Interviewer: A tryptophan on a loop stands out at this site on the target, an HTH cro/C1-type domain-containing protein. We start with a 77-residue minibinder.

Target: MTPFGLKIRELRQNRNISQKKMANDIGVSPAYLSALEHGKKGQPSFVMVQRIITYFNIIWDEADELINLAGRSHPRVVIDTSGLSSEATLFANRLSKEINRLSKEEIIMLMHILNQSSMT

Starting binder: MTKEEEAVLLLETFHRLSKYLASGGKGMPSTKEELKEFISMFIDRMEDFIKDYPEMEETNEILAKQIKFLKEVLKSL

Backbone model:
């Protein structure tokens, strides 16, 4: 599940809108909307994000948040290690090959390390 | 949603759409078909706003220019 998909579900549920009604209103199949909410689609298109913003009447900071979540929910991530250390390059390449084998707990631990690093 | 808040929605949405079009669709790609459908729907919503709130004269003048621009974009897509 992606942060974008979770936000869409939250917006819809807070307004008591069924997936079927929302899908019909924005012109997608219920299967597509369910997959979008569960993070099973790639990064949403620009148009899809604008359809959702206008559907929920979202303005200012909340609209910006949704756009940022959409941008950060891309299932294909490119890590450019040019100009970085050999250790960073090795780590990034290893991670790309091995990330599908990490447990949920291991991913959470890695996120913890990243959060500690951003605080220095 | 107030008429002032809806005006913000329309103006913010046009700003994002305009920047996307000017960039040639950089970032989060959309198909031509998606873009045409959205632009058509968005024009309708802007036209409905003008019809519903004729008293918002300055906003409506801006929206009318934006509608004209988007209609030209539809012709070129």
């Amino acid at each position: 599940m992606t942060p974008f998909g979770l936000k869409i579900r939250e917006l819809r549920q807070n307004r008591n809108i069924s997936q079927k009604k929302m899908a019909n209103d924005i012109g997608v199949s219920p299967a597509y909307l369910s997959a979008l909410e569960h993070g099973k689609k790639g990064q949403p298109s620009f148009v899809m994000v604008q359809r959702i913003i206008t559907y929920f009447n979202i303005i200012w900071d909340e609209a910006d948040e949704l756009i940022n979540l959409a941008g950060r929910s891309h299932p294909r991530v490119v890590i450019d290690t040019s100009g970085l250390s050999s250790e960073a390059t090795l780590f990034a390449n290893r991670l790309s090959k091995e990330i599908n084998r990490l447990s949920k707990e291991e991913i959470i631990m890695l996120m913890h390390i990243l959060n500690q690093s951003s605080m220095t | 949603m107030t008429k002032e808040e809806e005006a913000v929605l329309l103006l913010e949405t046009f700003h994002r759409l305009s920047k996307y079009l000017a960039s040639g669709g950089k970032g989060m790609p959309s198909t031509k078909e998606e873009l045409k459908e959205f632009i058509s729907m968005f024009i309708d919503r802007m036209e409905d706003f003008i019809k519903d709130y004729p008293e918002m004269e300055e906003t409506n003048e801006i929206l009318a220019k934006q509608i004209k621009f988007l209609k030209e974009v539809l012709k070129s897509l």

How do they meet?

Designer: The binder's first helix runs from that tryptophan, target W60, past I59 and T54 to F46. Its following loop and second helix cover the target's S45, V47 and R51. Every structure and outcome here is a computer prediction, with nothing measured at the bench. Each mutant is compared with the template, the leading design at that point.

Interviewer: What does L9F do in the first helix?

Designer: Predicted affinity falls sharply. Binder L9 rests against the target's T54, N57 and I59, and the mutant cannot be placed reliably. A rigid aromatic ring may fit poorly where leucine sits.

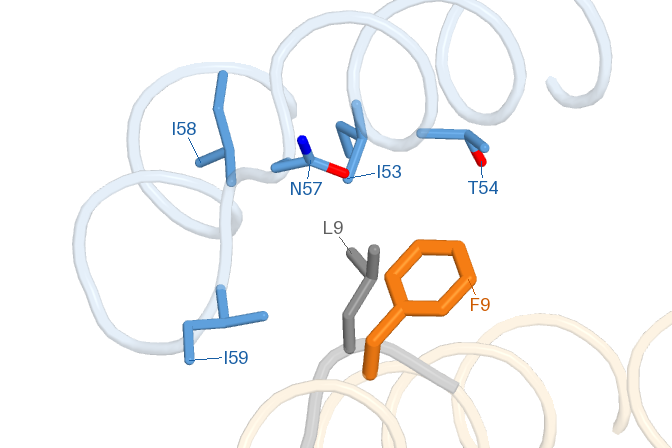
L9F near target T54, N57 and I59, with the old side chain gray, the new one orange and target residues blue. Only one of the repeated predictions is pictured each time, with dashes for its possible hydrogen bonds; the text goes by what most predictions agree on, which may be fewer bonds.

Interviewer: And L9M, E12Q, R16L and L35Y together?

Designer: That mutant is predicted to bind far more weakly, with an uncertain position. In the template, E12 hydrogen-bonds to the target's W60 backbone, R16 to target Q50, and L35 touches target V47. Leucine cannot make R16's bond, but any of these edits could be responsible.

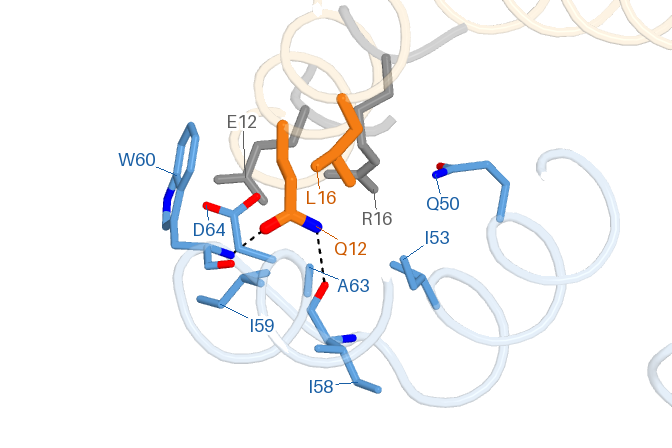
R16L and E12Q near target Q50, I59 and W60.

Interviewer: What about L9N with E12Q?

Designer: Predicted affinity drops steeply, and no dependable complex emerges. Asparagine offers less nonpolar surface to target I59, while glutamine removes a charge beside target W60. Their effects cannot be separated.

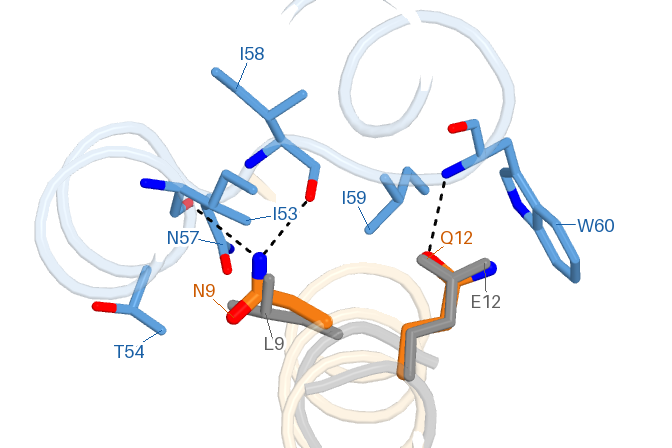
L9N and E12Q near target T54, I59 and W60.

Interviewer: Further along that helix, L17F?

Designer: It is predicted to bind much more weakly. Binder L17 only grazes target F46. Phenylalanine makes fuller contact, but binder R16 loses its own contact with F46, so the ring may disturb a better arrangement.

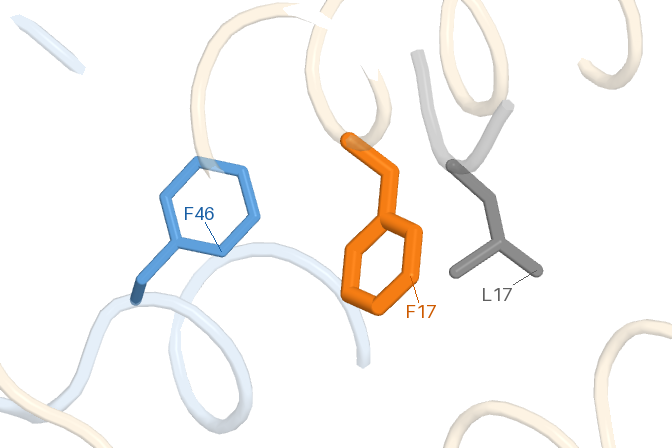
L17F beside target F46.

Interviewer: How do M1Q and V8I fare?

Designer: Predicted affinity rises, and this becomes the template. Binder position 1 still touches target N57, and position 8 still meets target I59 and W60. Isoleucine's extra carbon may cover that hydrophobic pair better, though neither edit is tested alone.

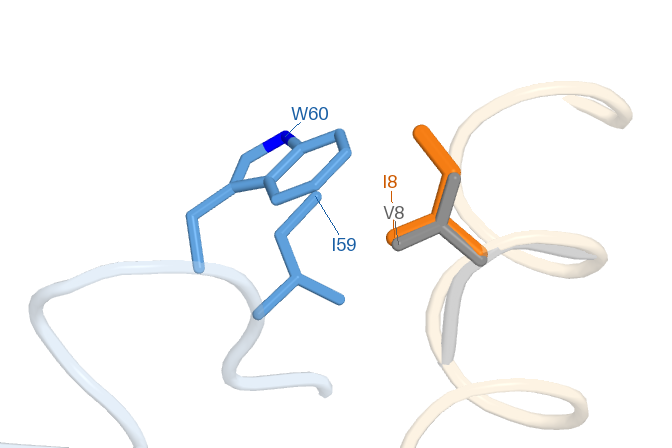
V8I beside target I59 and W60.

Interviewer: In the second helix, E37D?

Designer: Predicted affinity is essentially unchanged, so the template stays. Binder E37 forms a salt bridge with target R51, which the shorter aspartate hardly reaches. That bridge appears to contribute little.

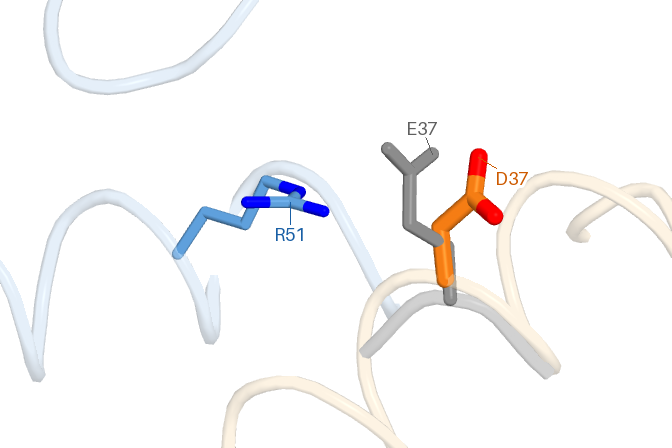
E37D beside target R51.

Interviewer: L9R with L17N?

Designer: The mutant is predicted to bind far more weakly, and its placement is doubtful. Leucines near target I59 and F46 become charged and polar respectively, and burying either new group could be costly.

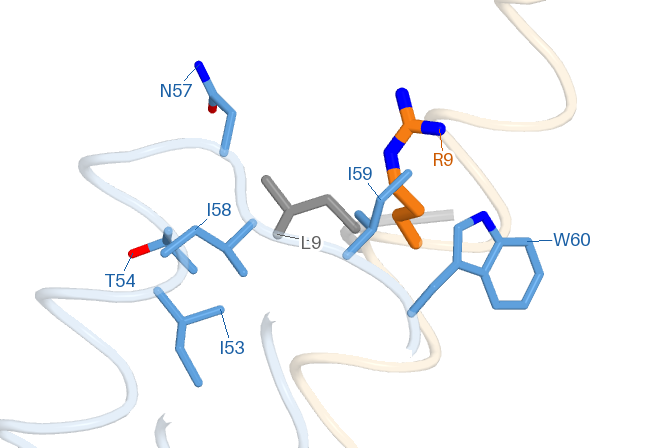
L9R, overlaid on the template's pose, near target T54, N57 and I59.

Interviewer: Suppose L17F comes with M41Q?

Designer: There is a large fall in predicted affinity. Binder F17 contacts target F46 and Q50, while Q41 hydrogen-bonds to target R51, which methionine only brushed. Those gains don't explain the fall, though L17F is also unfavorable alone.

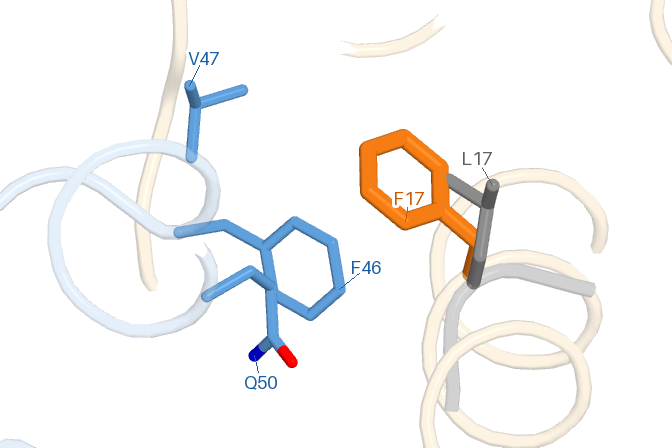
L17F near target F46, V47 and Q50.

Interviewer: What happens with I62K, in the third helix?

Designer: It is predicted to bind more tightly and becomes the template. Neither side chain has a persistent contact with the target, so the contacts offer no explanation. An indirect effect on the binder's fold or charge is possible.

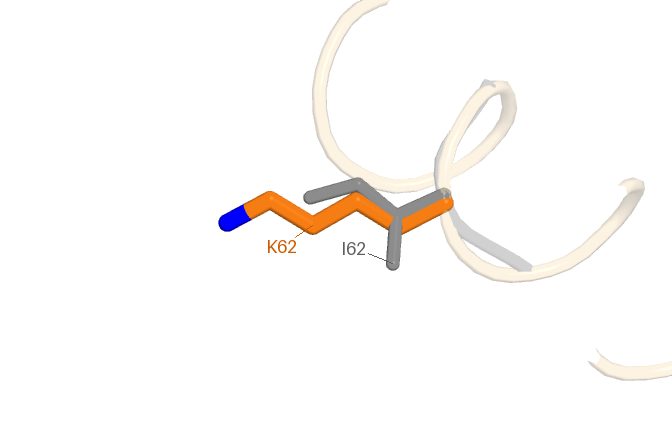
I62K, with no target residue close enough to show.

Interviewer: Take E6D, R16V, M28R and R45E.

Designer: Predicted affinity plunges, leaving no trustworthy pose. In the template, R16 and M28 both contact target F46, and binder R45 hydrogen-bonds to the target's N57 and T54 backbone. E6 merely skims target N57. Shortening R16, charging M28 or reversing R45's charge could each hurt.

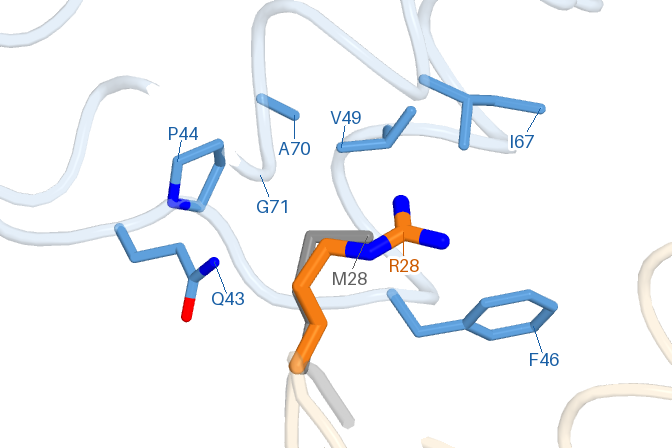
M28R near target Q43, F46 and A70.

Interviewer: And Q1W, L9M, E12Y and R16N?

Designer: Binding is predicted to be much weaker. Binder W1 and M9 keep their partners. Y12 reaches target A63 and hydrogen-bonds to target D64, but loses the bond to the W60 backbone. N16 keeps target F46 and Q50 but loses I67. Elsewhere, binder L17 and G27 gain contacts, while E5, T13 and S30 lose some. The interface seems to shift, with no single edit clearly responsible.

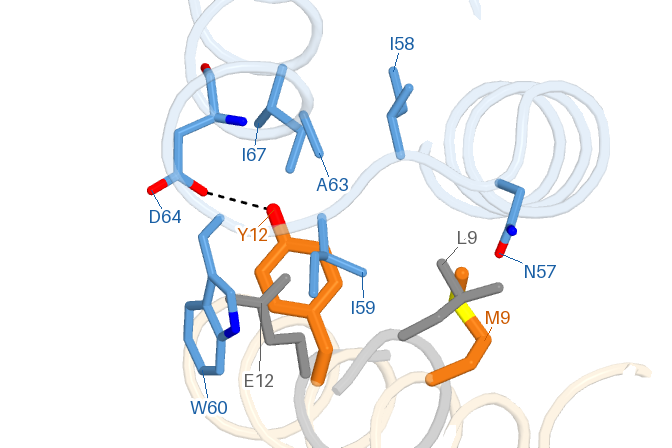
E12Y and L9M near target I59, W60 and D64.

Interviewer: In the loop, P29K?

Designer: Predicted affinity holds about level, and the template stays. Proline and lysine both lie at the fringe of target S45 and F46, which may explain the tolerance.

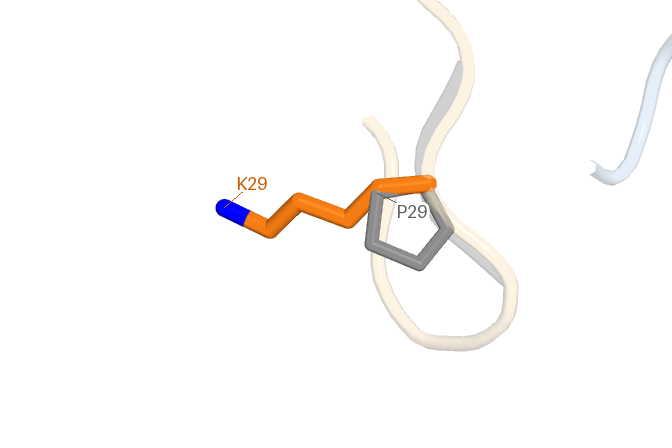
P29K, with no target residue near enough to draw.

Interviewer: What of E34R with F38W?

Designer: The pair lowers predicted affinity greatly. Binder R34 loses glutamate's hydrogen bond to target S45 and nearly leaves target V47. W38 retains target V47, Q50 and R51. Binder E12, T13 and S30 also lose interactions, suggesting that the new charge or bulk unsettles the wider fit.

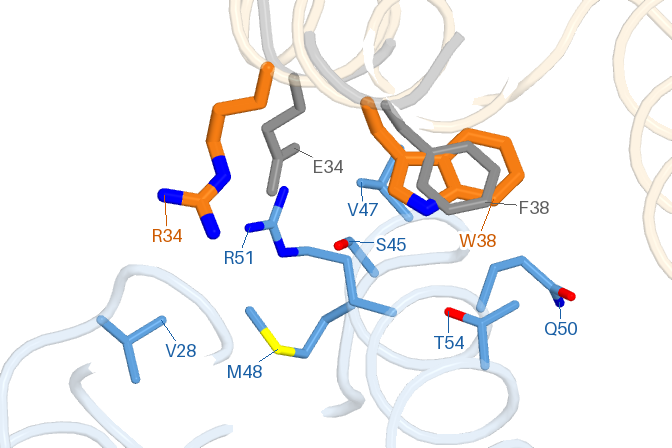
F38W and E34R near target S45, V47, Q50 and R51.

Interviewer: R16K, Y20M, E37D and R45E?

Designer: This mutant is predicted to bind much more weakly, and where it sits is unclear. E37D is neutral alone, so suspicion falls on the others. Lysine lacks arginine's broad, flat tip for target F46 and Q50, methionine removes a ring beside F46, and glutamate cannot donate binder R45's hydrogen bonds.

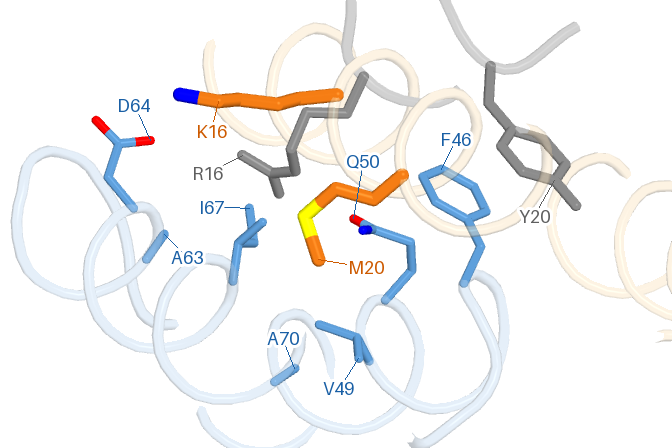
R16K and Y20M, overlaid on the template's pose, near target F46, Q50 and I67.

Interviewer: What does E12W do alone?

Designer: Predicted affinity falls. Tryptophan touches target W60 but gives up glutamate's bond to its backbone and the contact with target I59. Binder T13 also loses target T54. Ring contact apparently cannot make up for these losses.

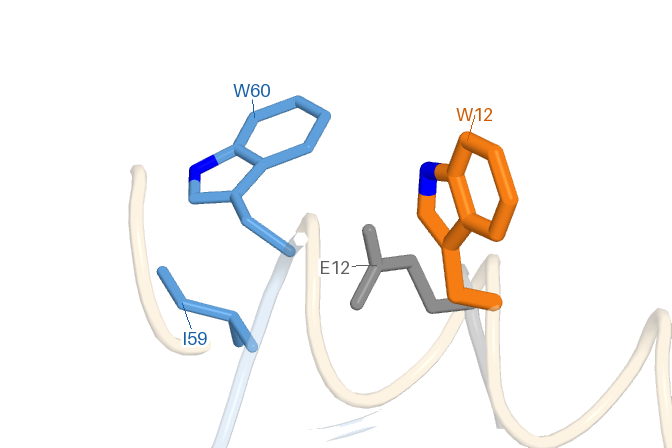
E12W beside target I59 and W60.

Interviewer: And E37D on the current template?

Designer: It makes no real difference to predicted affinity, and the template stands. Once more the salt bridge to target R51 fades to a glancing contact.

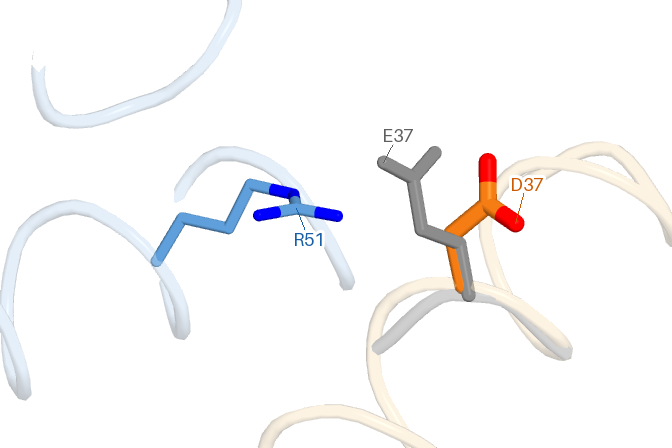
E37D next to target R51.

Interviewer: How about S18A, P29K, E37D and Q66K?

Designer: The mutant is predicted to bind more tightly and becomes the template. Binder positions 18 and 66 have no lasting target contact, K29 stays peripheral, and D37 gives up the bridge to target R51, so contacts don't account for the gain. P29K and E37D are each neutral alone. Alanine might stabilize the first helix, but that edit is never isolated.

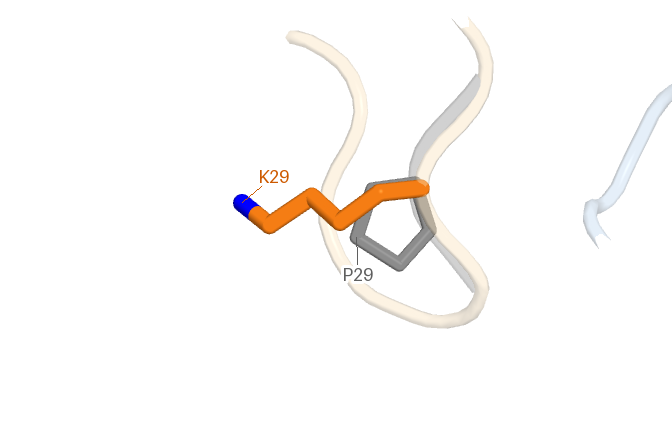
P29K, with no target residue in drawing range.

Interviewer: And I8W?

Designer: Predicted affinity declines. Tryptophan meets the same target residues as isoleucine, I59 and W60, so the cause is not evident. A compact, branched side chain may simply fit better.

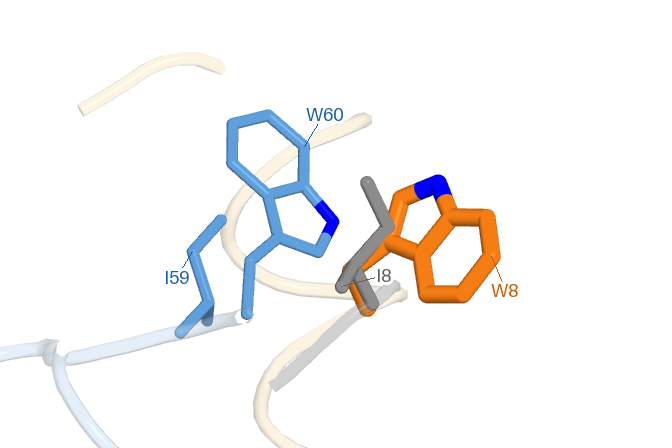
I8W beside target I59 and W60.

Interviewer: Which design comes out best overall?

Designer: The template carrying M1Q, V8I, S18A, P29K, E37D, I62K and Q66K. It is predicted to bind far more tightly than the starting binder, with a confidently modelled interface.

Final binder: QTKEEEAILLLETFHRLAKYLASGGKGMKSTKEELKDFISMFIDRMEDFIKDYPEMEETNEKLAKKIKFLKEVLKSL

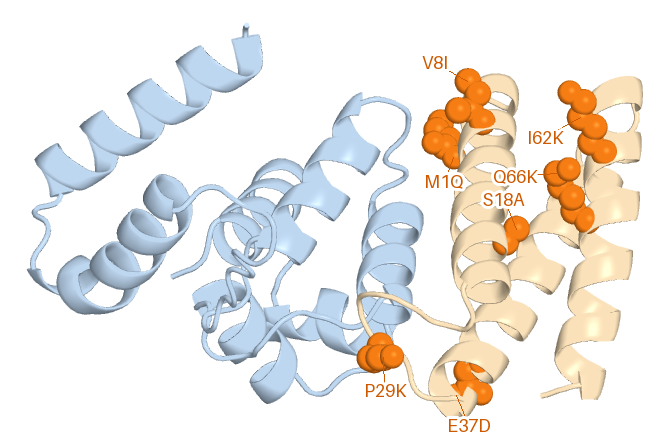
The final complex, with the target pale blue, the binder pale orange and side chains that differ from the start as orange spheres.

Interviewer: So what does this target want from a binder?

Designer: Around target T54, I59 and W60, the predictions favor aliphatic side chains, binder I8 and L9, with E12 hydrogen-bonding to the W60 backbone. Around target F46 and Q50, they favor keeping R16's long arginine, Y20's ring and M28's flexible nonpolar chain. Binder S30, E34, L35 and F38 surround target V47, while R45 donates hydrogen bonds near target T54 and N57. Support for these last two groups comes from modelled contacts and combined edits, so it is less direct.

The predictions disfavor bulky aromatics at binder positions 8, 9, 12 and 17, even where a ring adds contact. The salt bridge to target R51 looks dispensable and position 29 tolerates lysine, while edits away from the interface, such as I62K, can still raise predicted affinity.